The binder covered a mostly helical surface of an antibiotic biosynthesis monooxygenase from Alteromonadaceae. Acidic side chains and lysines lay there among a few aromatic and aliphatic ones, with β-strands at the edge of the site.

Target sequence: MYIVTVKFLINEGQMQAFMPAMLKQAEDSLSNEEACTVFDVAVSENNPNLVFLYEIYNSKADFEYHLETEHFKTFSDRVGPLVADKQVECFHLQK

The binder was an antibody Fv, made of heavy-chain (HC) and light-chain (LC) variable domains.

Starting sequences: VH: QVQLVESGGGVVQPGRSLRLSCAASGFDFEDHMIHWVRQAPGKGLEWVAVISGGGDAQYSVDSVKGRFTISRDNSKNTLFLQMNSLRAEDTAVYYCAKLGDSGEEMYGLAVWGQGTTVTVSS VL: QSVLTQPPSVSAAPGQKVTISCSGSSSIIGKSFMSWYQQLPGTAPKLLIYDDNKRASGIPDRFSGSKSGTSTTLGITGLQTGDEADYYCGTWDDKKRRRVFGGGTKLTVL

A model of the two together, with the target as the first chain:
């Protein structure tokens, strides 16, 4: 199992545009990728412009496939102008 | 050093078989999808096949379906291409290739082997 | 048949700028991340550009990528004789579960 975490810092005033696109990407990943088993979207308790993703794939190669999907490209293009910063961390599940 | 090295090319007659190998080193082999790409003499690049990290999913170009089988042995860090019923148009240099690491945002085929030559002629 | 179309050749003098186009349908170009590859004579391809416009590690900033509508473009400035090579655009066609390359462009540096 391969865990991916993402933190998006959203530009001021852009959350209304960002969140619908983000939720669609979460749904598309879960419905179109058999190997994507978890895709959680959360907003920080302390910063309403900070969005956290928790994603699980069967393997790193399945995450590599995810990055080449049409639905990811569509999402990436749509939200790119809305995001001030993006941080990605990846982990191999041990337990 | 991340490395892919192809072997098993040669000269064969039409209708015969060859098995190509691609030896991987310097990375966690099972974590990556690996591609075969070929190039006929004087021609452009043609994608042939890909296999998932666990070997569960395989995709190939229509012209080789039913004749070529992509496989992997993760315990030996080795990718294979079994080529059956070879035709003259299968004559090419065969490369194995993989994506760059996603954590560096380097997608696209960032790592290539040097290629192995297959010649199908009477 | 390549679904990505490139000019078969381009040429320019050392120190000059050249662009190489790669055209396709909006269902390919508009829905995938484009890459560019350099192939020097007798060698394996080398990744230059990925993610439409990002340079691969170790690629000098005189190489650039851009995308507009149904077309993507490789730009090379300050041409050197060592840039003489074949250049390919490429991407993953997610609908058809295949990787596609353009037909290639031979760059001659005169």
């Amino acid at each position: 199992m391969y865990i991916v975490t993402v933190k998006f810092l959203i530009n001021e005033g852009q959350m209304q545009a960002f969140m619908p696109a983000m939720l669609k990407q979460a749904e598309d990943s879960l419905s179109n990728e058999e190997a994507c088993t978890v895709f959680d979207v959360a907003v920080s308790e302390n910063n309403p412009n900070l969005v956290f993703l928790y994603e699980i794939y069967n393997s790193k190669a399945d995450f590599e496939y995810h990055l080449e999907t049409e639905h990811f490209k569509t999402f990436s293009d749509r939200v790119g102008p809305l995001v001030a910063d993006k941080q990605v961390e990846c982990f191999h599940l041990q337990k | 050093q991340v490395q892919l090295v192809e072997s098993g090319g040669g000269v064969v007659q039409p209708g015969r078989s060859l098995r190509l190998s691609c030896a991987a080193s310097g990375f966690d082999f099972e974590d990556h999808m690996i591609h075969w790409v070929r190039q006929a003499p004087g021609k452009g690049l043609e994608w042939v096949a890909v296999i998932s990290g666990g070997g569960d999913a395989q995709y190939s170009v229509d012209s080789v379906k039913g004749r070529f089988t992509i496989s992997r042995d993760n315990s030996k860090n080795t990718l294979f291409l079994q080529m059956n019923s070879l035709r003259a148009e299968d004559t090419a240099v065969y490369y194995c290739a993989k994506l760059g690491d996603s954590g560096e945002e380097m997608y696209g085929l960032a790592v290539w082997g040097q290629g192995t030559t297959v010649t199908v002629s009477s | 048949q390549s679904v990505l179309t490139q000019p078969p050749s381009v040429s320019a003098a050392p120190g000059q700028k050249v662009t190489i186009s790669c055209s396709g349908s909006s269902s390919i170009i508009g829905k995938s991340f484009m890459s560019w590859y350099q192939q020097l004579p007798g060698t394996a391809p080398k990744l230059l550009i990925y993610d439409d416009n990002k340079r691969a590690s170790g690629i000098p900033d005189r190489f650039s990528g851009s995308k507009s509508g149904t077309s993507t473009t490789l730009g090379i400035t300050g041409l050197q004789t060592g840039d003489e090579a074949d250049y390919y655009c490429g991407t993953w066609d997610d609908k058809k579960r295949r990787r596609v390359f353009g037909g290639g462009t031979k760059l001659t540096v005169l």

All structures and outcomes described here were predicted computationally, and none was measured. Numbering runs sequentially along each chain and follows no antibody scheme; residues without an HC or LC label belong to the target. Each candidate was made from the running best and compared with it.

## Candidate 1: HC A57→R

HC A57, in CDR-H2, had no lasting contact with the target. Its mutation to arginine was predicted to improve binding, and this candidate became the running best. The new side chain formed a salt bridge with D62, probably because it had both the length and the charge to engage a carboxylate beyond alanine's reach.

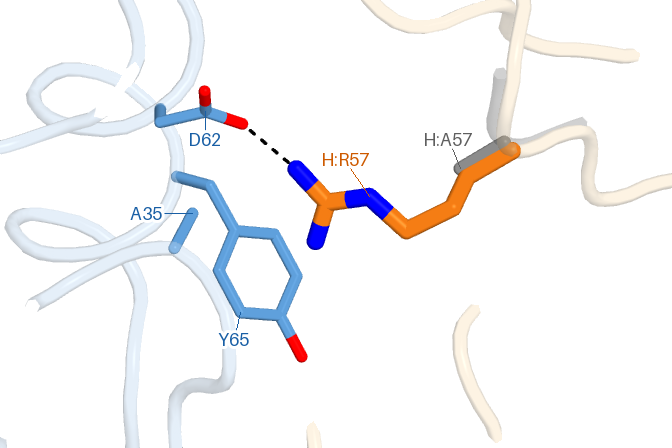
HC A57→R is shown with the old side chain in gray, the new one in orange, and target residues A35, D62 and Y65 in blue. Here and below, any dashes link polar atoms that lie close in one sampled model; some don't hold up in repeat predictions, and the text doesn't count them.

## Candidate 2: LC S32→R

LC S32, in CDR-L1, only grazed K73. With arginine there, the antibody was predicted to bind far more weakly. No reliable pose emerged, so crowding by the larger side chain and repulsion from K73 remained conjectures.

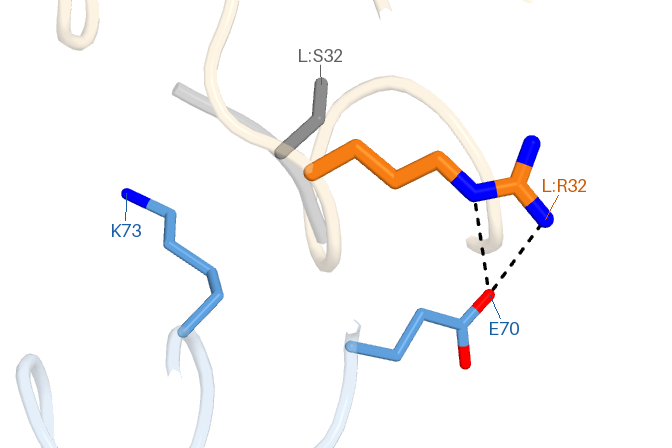
LC S32→R is shown beside target residues E70 and K73.

## Candidate 3: HC E104→A / LC D94→K

HC E104, in CDR-H3, rested against the strand residues K86 and V88. LC D94, in CDR-L3, lay against T69 and E70 and hydrogen-bonded to the E70 backbone. Together the mutations were predicted to be severely damaging, and the binder could not be placed with confidence. Lysine cannot accept a hydrogen bond as aspartate does, which offered one explanation, but the two effects were not separated.

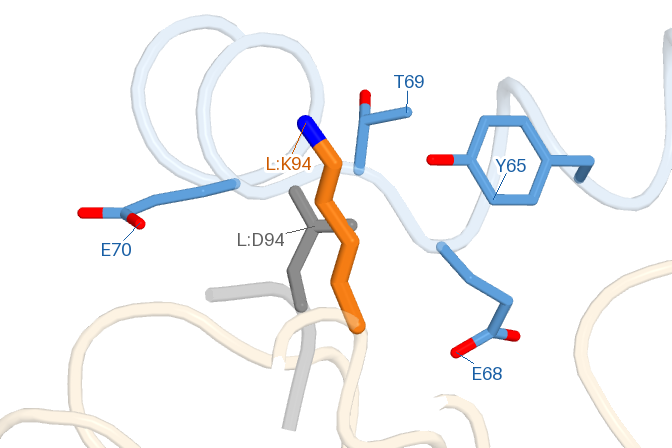
LC D94→K is shown with target residues Y65, E68, T69 and E70.

## Candidate 4: LC W92→K

LC W92, in CDR-L3, packed against E68. Replacing it with lysine was predicted to impair binding greatly, and left the pose uncertain. Although lysine could in principle pair with E68, a flexible chain was probably a poor substitute for the broad indole ring, which may also have supported the loop.

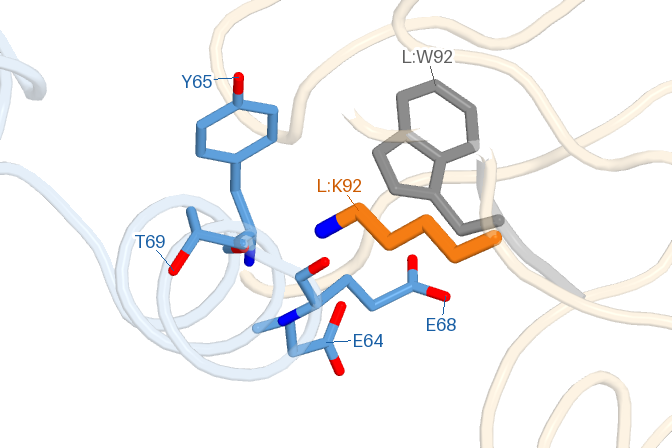
LC W92→K is laid onto the earlier design's pose, near target residues E64, Y65, E68 and T69.

## Candidate 5: HC R57→K

HC R57 formed the salt bridge with D62. Lysine was predicted to be tolerated, with no clear difference, and the running best kept arginine. The lysine made no persistent target contact, so that particular bridge could not fully explain the earlier gain. A positive charge near this acidic surface may have been enough.

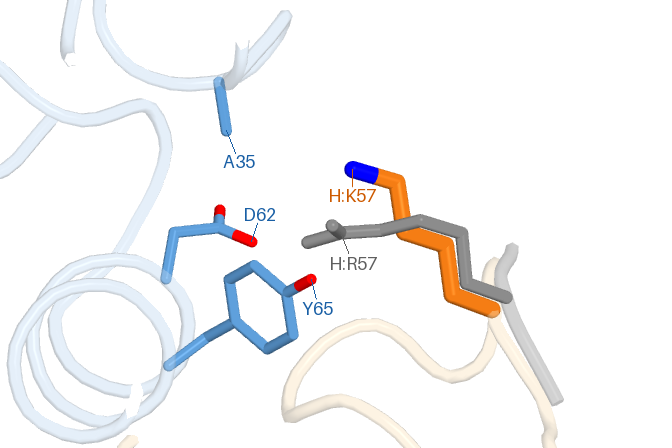
HC R57→K is shown with target residues A35, D62 and Y65.

## Candidate 6: HC E104→R

This mutation reversed the charge of HC E104, which lay against K86 and V88. Predicted binding was essentially unchanged, and the running best stayed as it was. Arginine packed against V88 and C90 but came close to the like charge of K60. These effects may have cancelled, or the position may simply have contributed little.

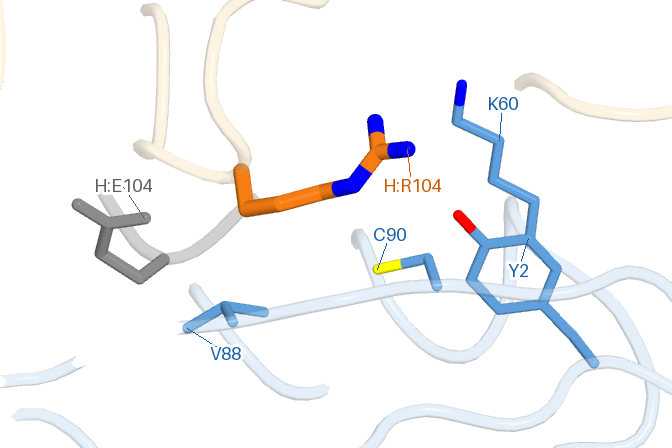
HC E104→R is shown near target residues Y2, K60, V88 and C90, with the old binder laid onto the new pose.

## Candidate 7: LC S32→Y

Tyrosine took the place of LC S32 and its glancing contact with K73. The modelled interface deteriorated sharply, leaving no trustworthy pose to inspect. Since tyrosine is neutral, charge repulsion could not account for both this result and that of arginine. Limited room was a more plausible common cause.

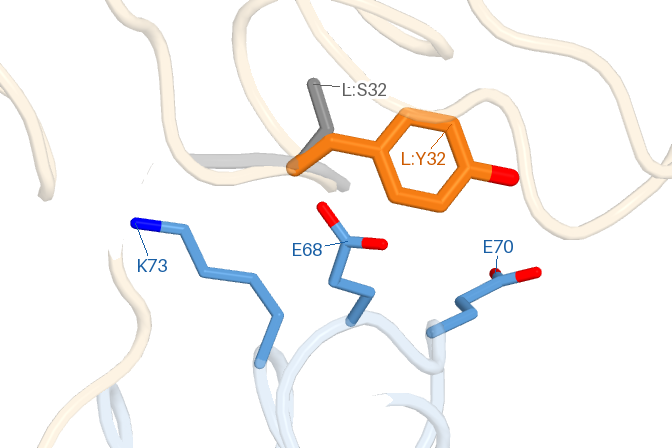
LC S32→Y is shown beside target residues E68, E70 and K73.

## Candidate 8: LC G30→S

LC G30, in CDR-L1, brushed K73 and D77. Serine was predicted to be tolerated without benefit and was not carried forward. It touched the same two residues just as lightly, as one might expect of a small change at the rim.

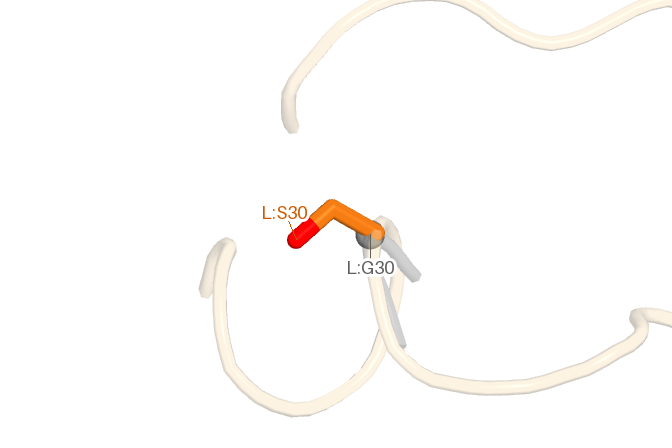
LC G30→S is shown with no target residue near enough to be drawn.

## Candidate 9: HC M33→N

HC M33, in CDR-H1, packed against A61 and Y65, while its backbone hydrogen-bonded to E64. The asparagine candidate was predicted to bind more tightly and became the running best.

Asparagine gave up Y65 but kept the other contacts, and added hydrogen bonds to E64 and the A61 backbone. Nearby, HC H32 stopped packing against E64, and HC D101 no longer sat close to that like charge. A short amide, able to donate and accept hydrogen bonds, probably suited this polar stretch of helix better than methionine did.

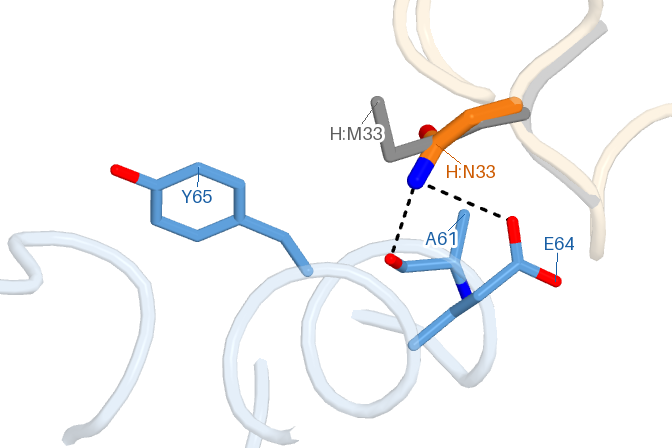
HC M33→N is shown with target residues A61, E64 and Y65.

## Candidate 10: HC N33→L / LC K31→T

HC N33 hydrogen-bonded to A61 and E64, and LC K31, in CDR-L1, leaned on E70. The double mutation was predicted to impair binding severely. Leucine packed against A61, E64 and Y65 and kept the backbone bond to E64, but lost the amide's hydrogen bonds. Threonine still touched E70, HC M106 gained contact with E68, and the charge of LC D94 now lay close to that of E70. Lost hydrogen bonds and poorer charge balance could both have contributed.

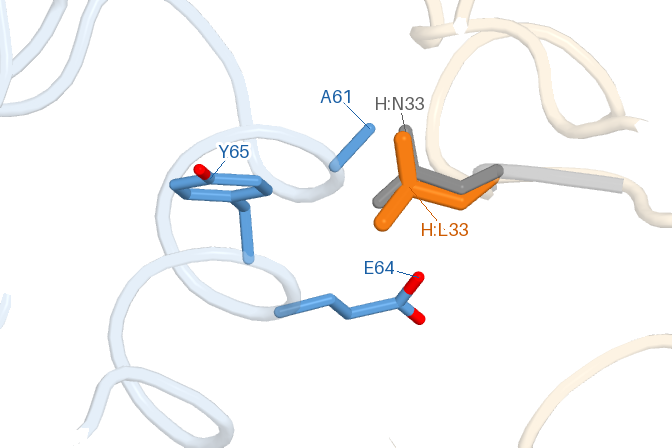
HC N33→L is shown against target residues A61, E64 and Y65.

## Candidate 11: HC L99→K

HC L99, in CDR-H3, sat against E64 and E68. With lysine in its place, the modelled interface deteriorated greatly. Lysine did form a salt bridge with E68 and a hydrogen bond to the E64 backbone, but HC N33 lost a hydrogen bond to E64. The new pairings probably failed to repay that loss and the cost of stripping water from a charged group.

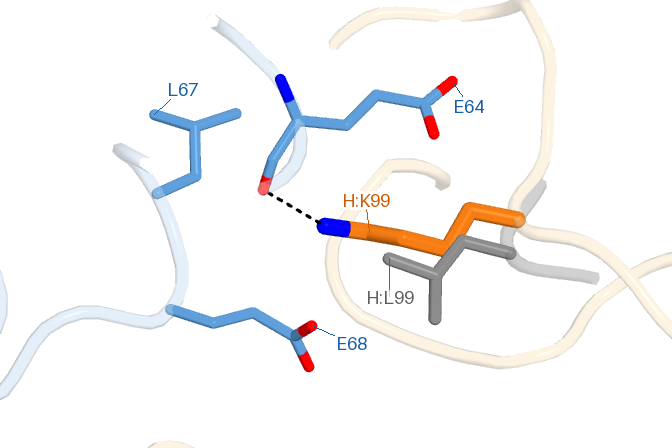
HC L99→K is shown with target residues E64, L67 and E68.

## Candidate 12: HC E104→R / HC Y107→L

Both mutations fell in CDR-H3. In the running best, HC E104 touched V88, and HC Y107 had no consistent target contact. The pair was predicted to be advantageous, and both were carried into the new running best.

Leucine settled against L67, while arginine found no stable partner. HC E105 also gained packing against L67 and a salt bridge with K86, suggesting that the loop had reseated. Hydrophobic contact between the leucines was an attractive explanation, since HC E104→R alone had been neutral. That comparison came from an earlier background, however, and HC Y107→L was never tested alone.

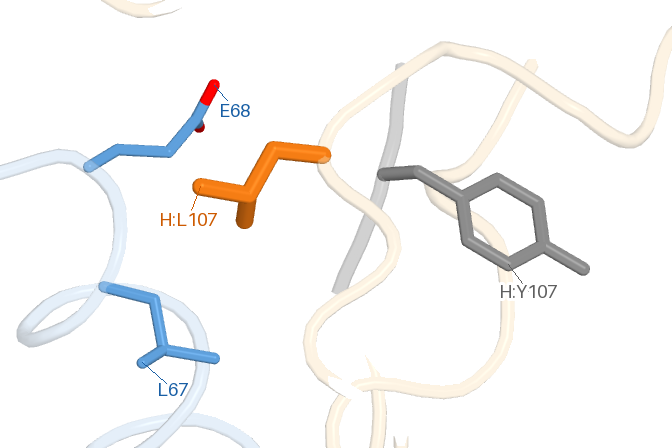
HC Y107→L is shown beside target residues L67 and E68.

## Candidate 13: LC D94→Y

LC D94 hydrogen-bonded to Y65 and the E70 backbone and packed against T69 and E70. The tyrosine candidate was predicted to bind much more weakly, and its pose could not be established. Here the mutation stood alone, supporting the idea that a compact hydrogen-bond acceptor suited this turn between the target's helices.

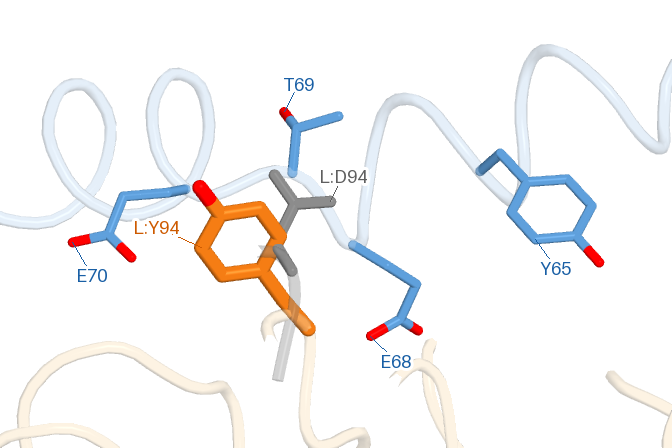
LC D94→Y is shown with target residues Y65, E68, T69 and E70.

## Candidate 14: HC E105→N

HC E105, in CDR-H3, touched L67 and paired with K86. Mutation to asparagine was predicted to impair binding, so glutamate stayed. The shorter, neutral side chain kept the L67 contact but lost the salt bridge, which suggested that the charge pair was useful.

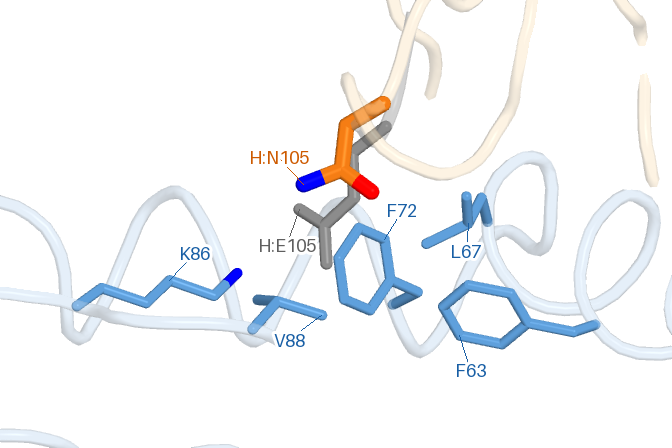
HC E105→N is shown among target residues F63, L67, F72, K86 and V88.

## Candidate 15: LC S32→E

Glutamate replaced LC S32, which still only skimmed K73. The mutation was predicted to be highly damaging, and no dependable pose was obtained. Even a charge complementary to K73 had not helped. Basic, aromatic and acidic replacements were all larger than serine, pointing to a constraint on size or loop shape that the contacts did not reveal.

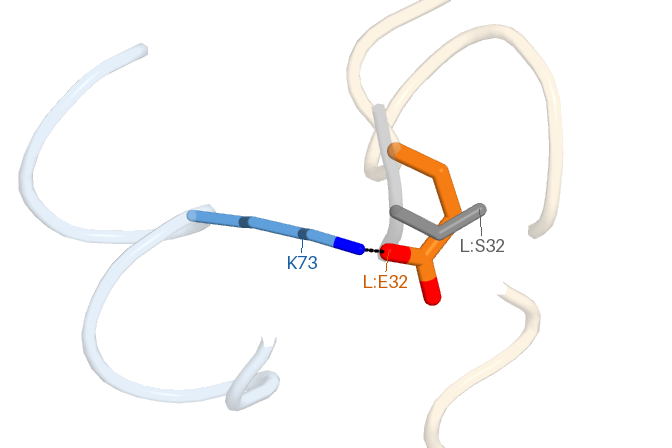
LC S32→E is shown next to target residue K73.

## Candidate 16: HC D101→Y

HC D101, in CDR-H3, formed a salt bridge with K60. The modelled interface deteriorated with tyrosine there, and the running best was retained. The ring packed against K60 and E64, but the bridge disappeared, as did the one between HC E105 and K86. The added packing apparently did not make up for the lost charge pairs.

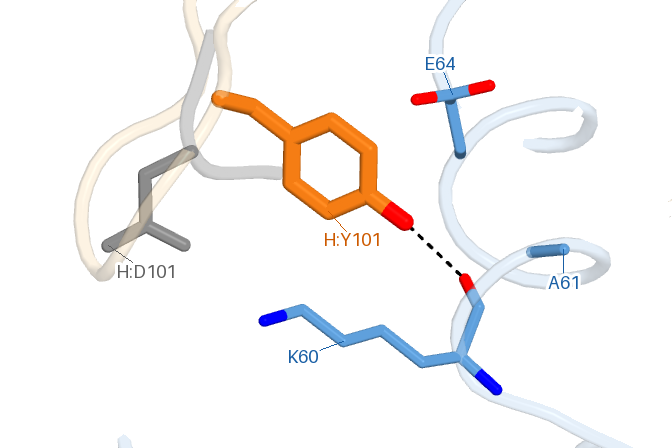
HC D101→Y is shown with target residues K60, A61 and E64.

## The best design

Candidate 12 ranked highest overall and was predicted to bind far more tightly than the starting design. It carried HC M33→N / HC A57→R / HC E104→R / HC Y107→L, with the LC unchanged.

Final sequences: VH: QVQLVESGGGVVQPGRSLRLSCAASGFDFEDHNIHWVRQAPGKGLEWVAVISGGGDRQYSVDSVKGRFTISRDNSKNTLFLQMNSLRAEDTAVYYCAKLGDSGREMLGLAVWGQGTTVTVSS VL: QSVLTQPPSVSAAPGQKVTISCSGSSSIIGKSFMSWYQQLPGTAPKLLIYDDNKRASGIPDRFSGSKSGTSTTLGITGLQTGDEADYYCGTWDDKKRRRVFGGGTKLTVL

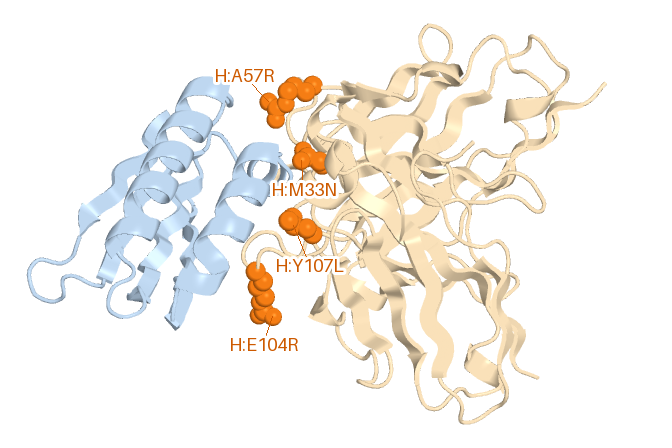
The final complex is shown with the target in pale blue, the binder in pale orange, and side chains that differ from the start as orange spheres.

## What this target wants from a binder

Along the helix from K60 to E68, the predictions favored a mixture of polar and nonpolar partners. These were an amide at HC 33 for A61 and E64, a basic residue at HC 57 near D62, and aspartate at HC 101 for K60. Leucine at HC 99 and tryptophan at LC 92 supplied packing around E68. Toward the strands, the favored arrangement had leucine at HC 107 against L67 and glutamate at HC 105 paired with K86.

Around T69 to K73, the predictions favored aspartate at LC 94 and the small serine at LC 32. The final model also placed LC F33 against F72 and K73, LC D52 with K73, LC R97 with Y65 and LC R99 with E68, although none of these was varied. HC 104 accepted a charge reversal, and LC 30 accepted serine.

The predictions argued against enlarging LC 32, trading the acidic side chains at LC 94 or HC 101 for aromatic bulk, and removing the charge at HC 105. They also disfavored lysine at HC 99 and LC 92, where neighboring target glutamates were not reason enough to exchange packing for a positive charge.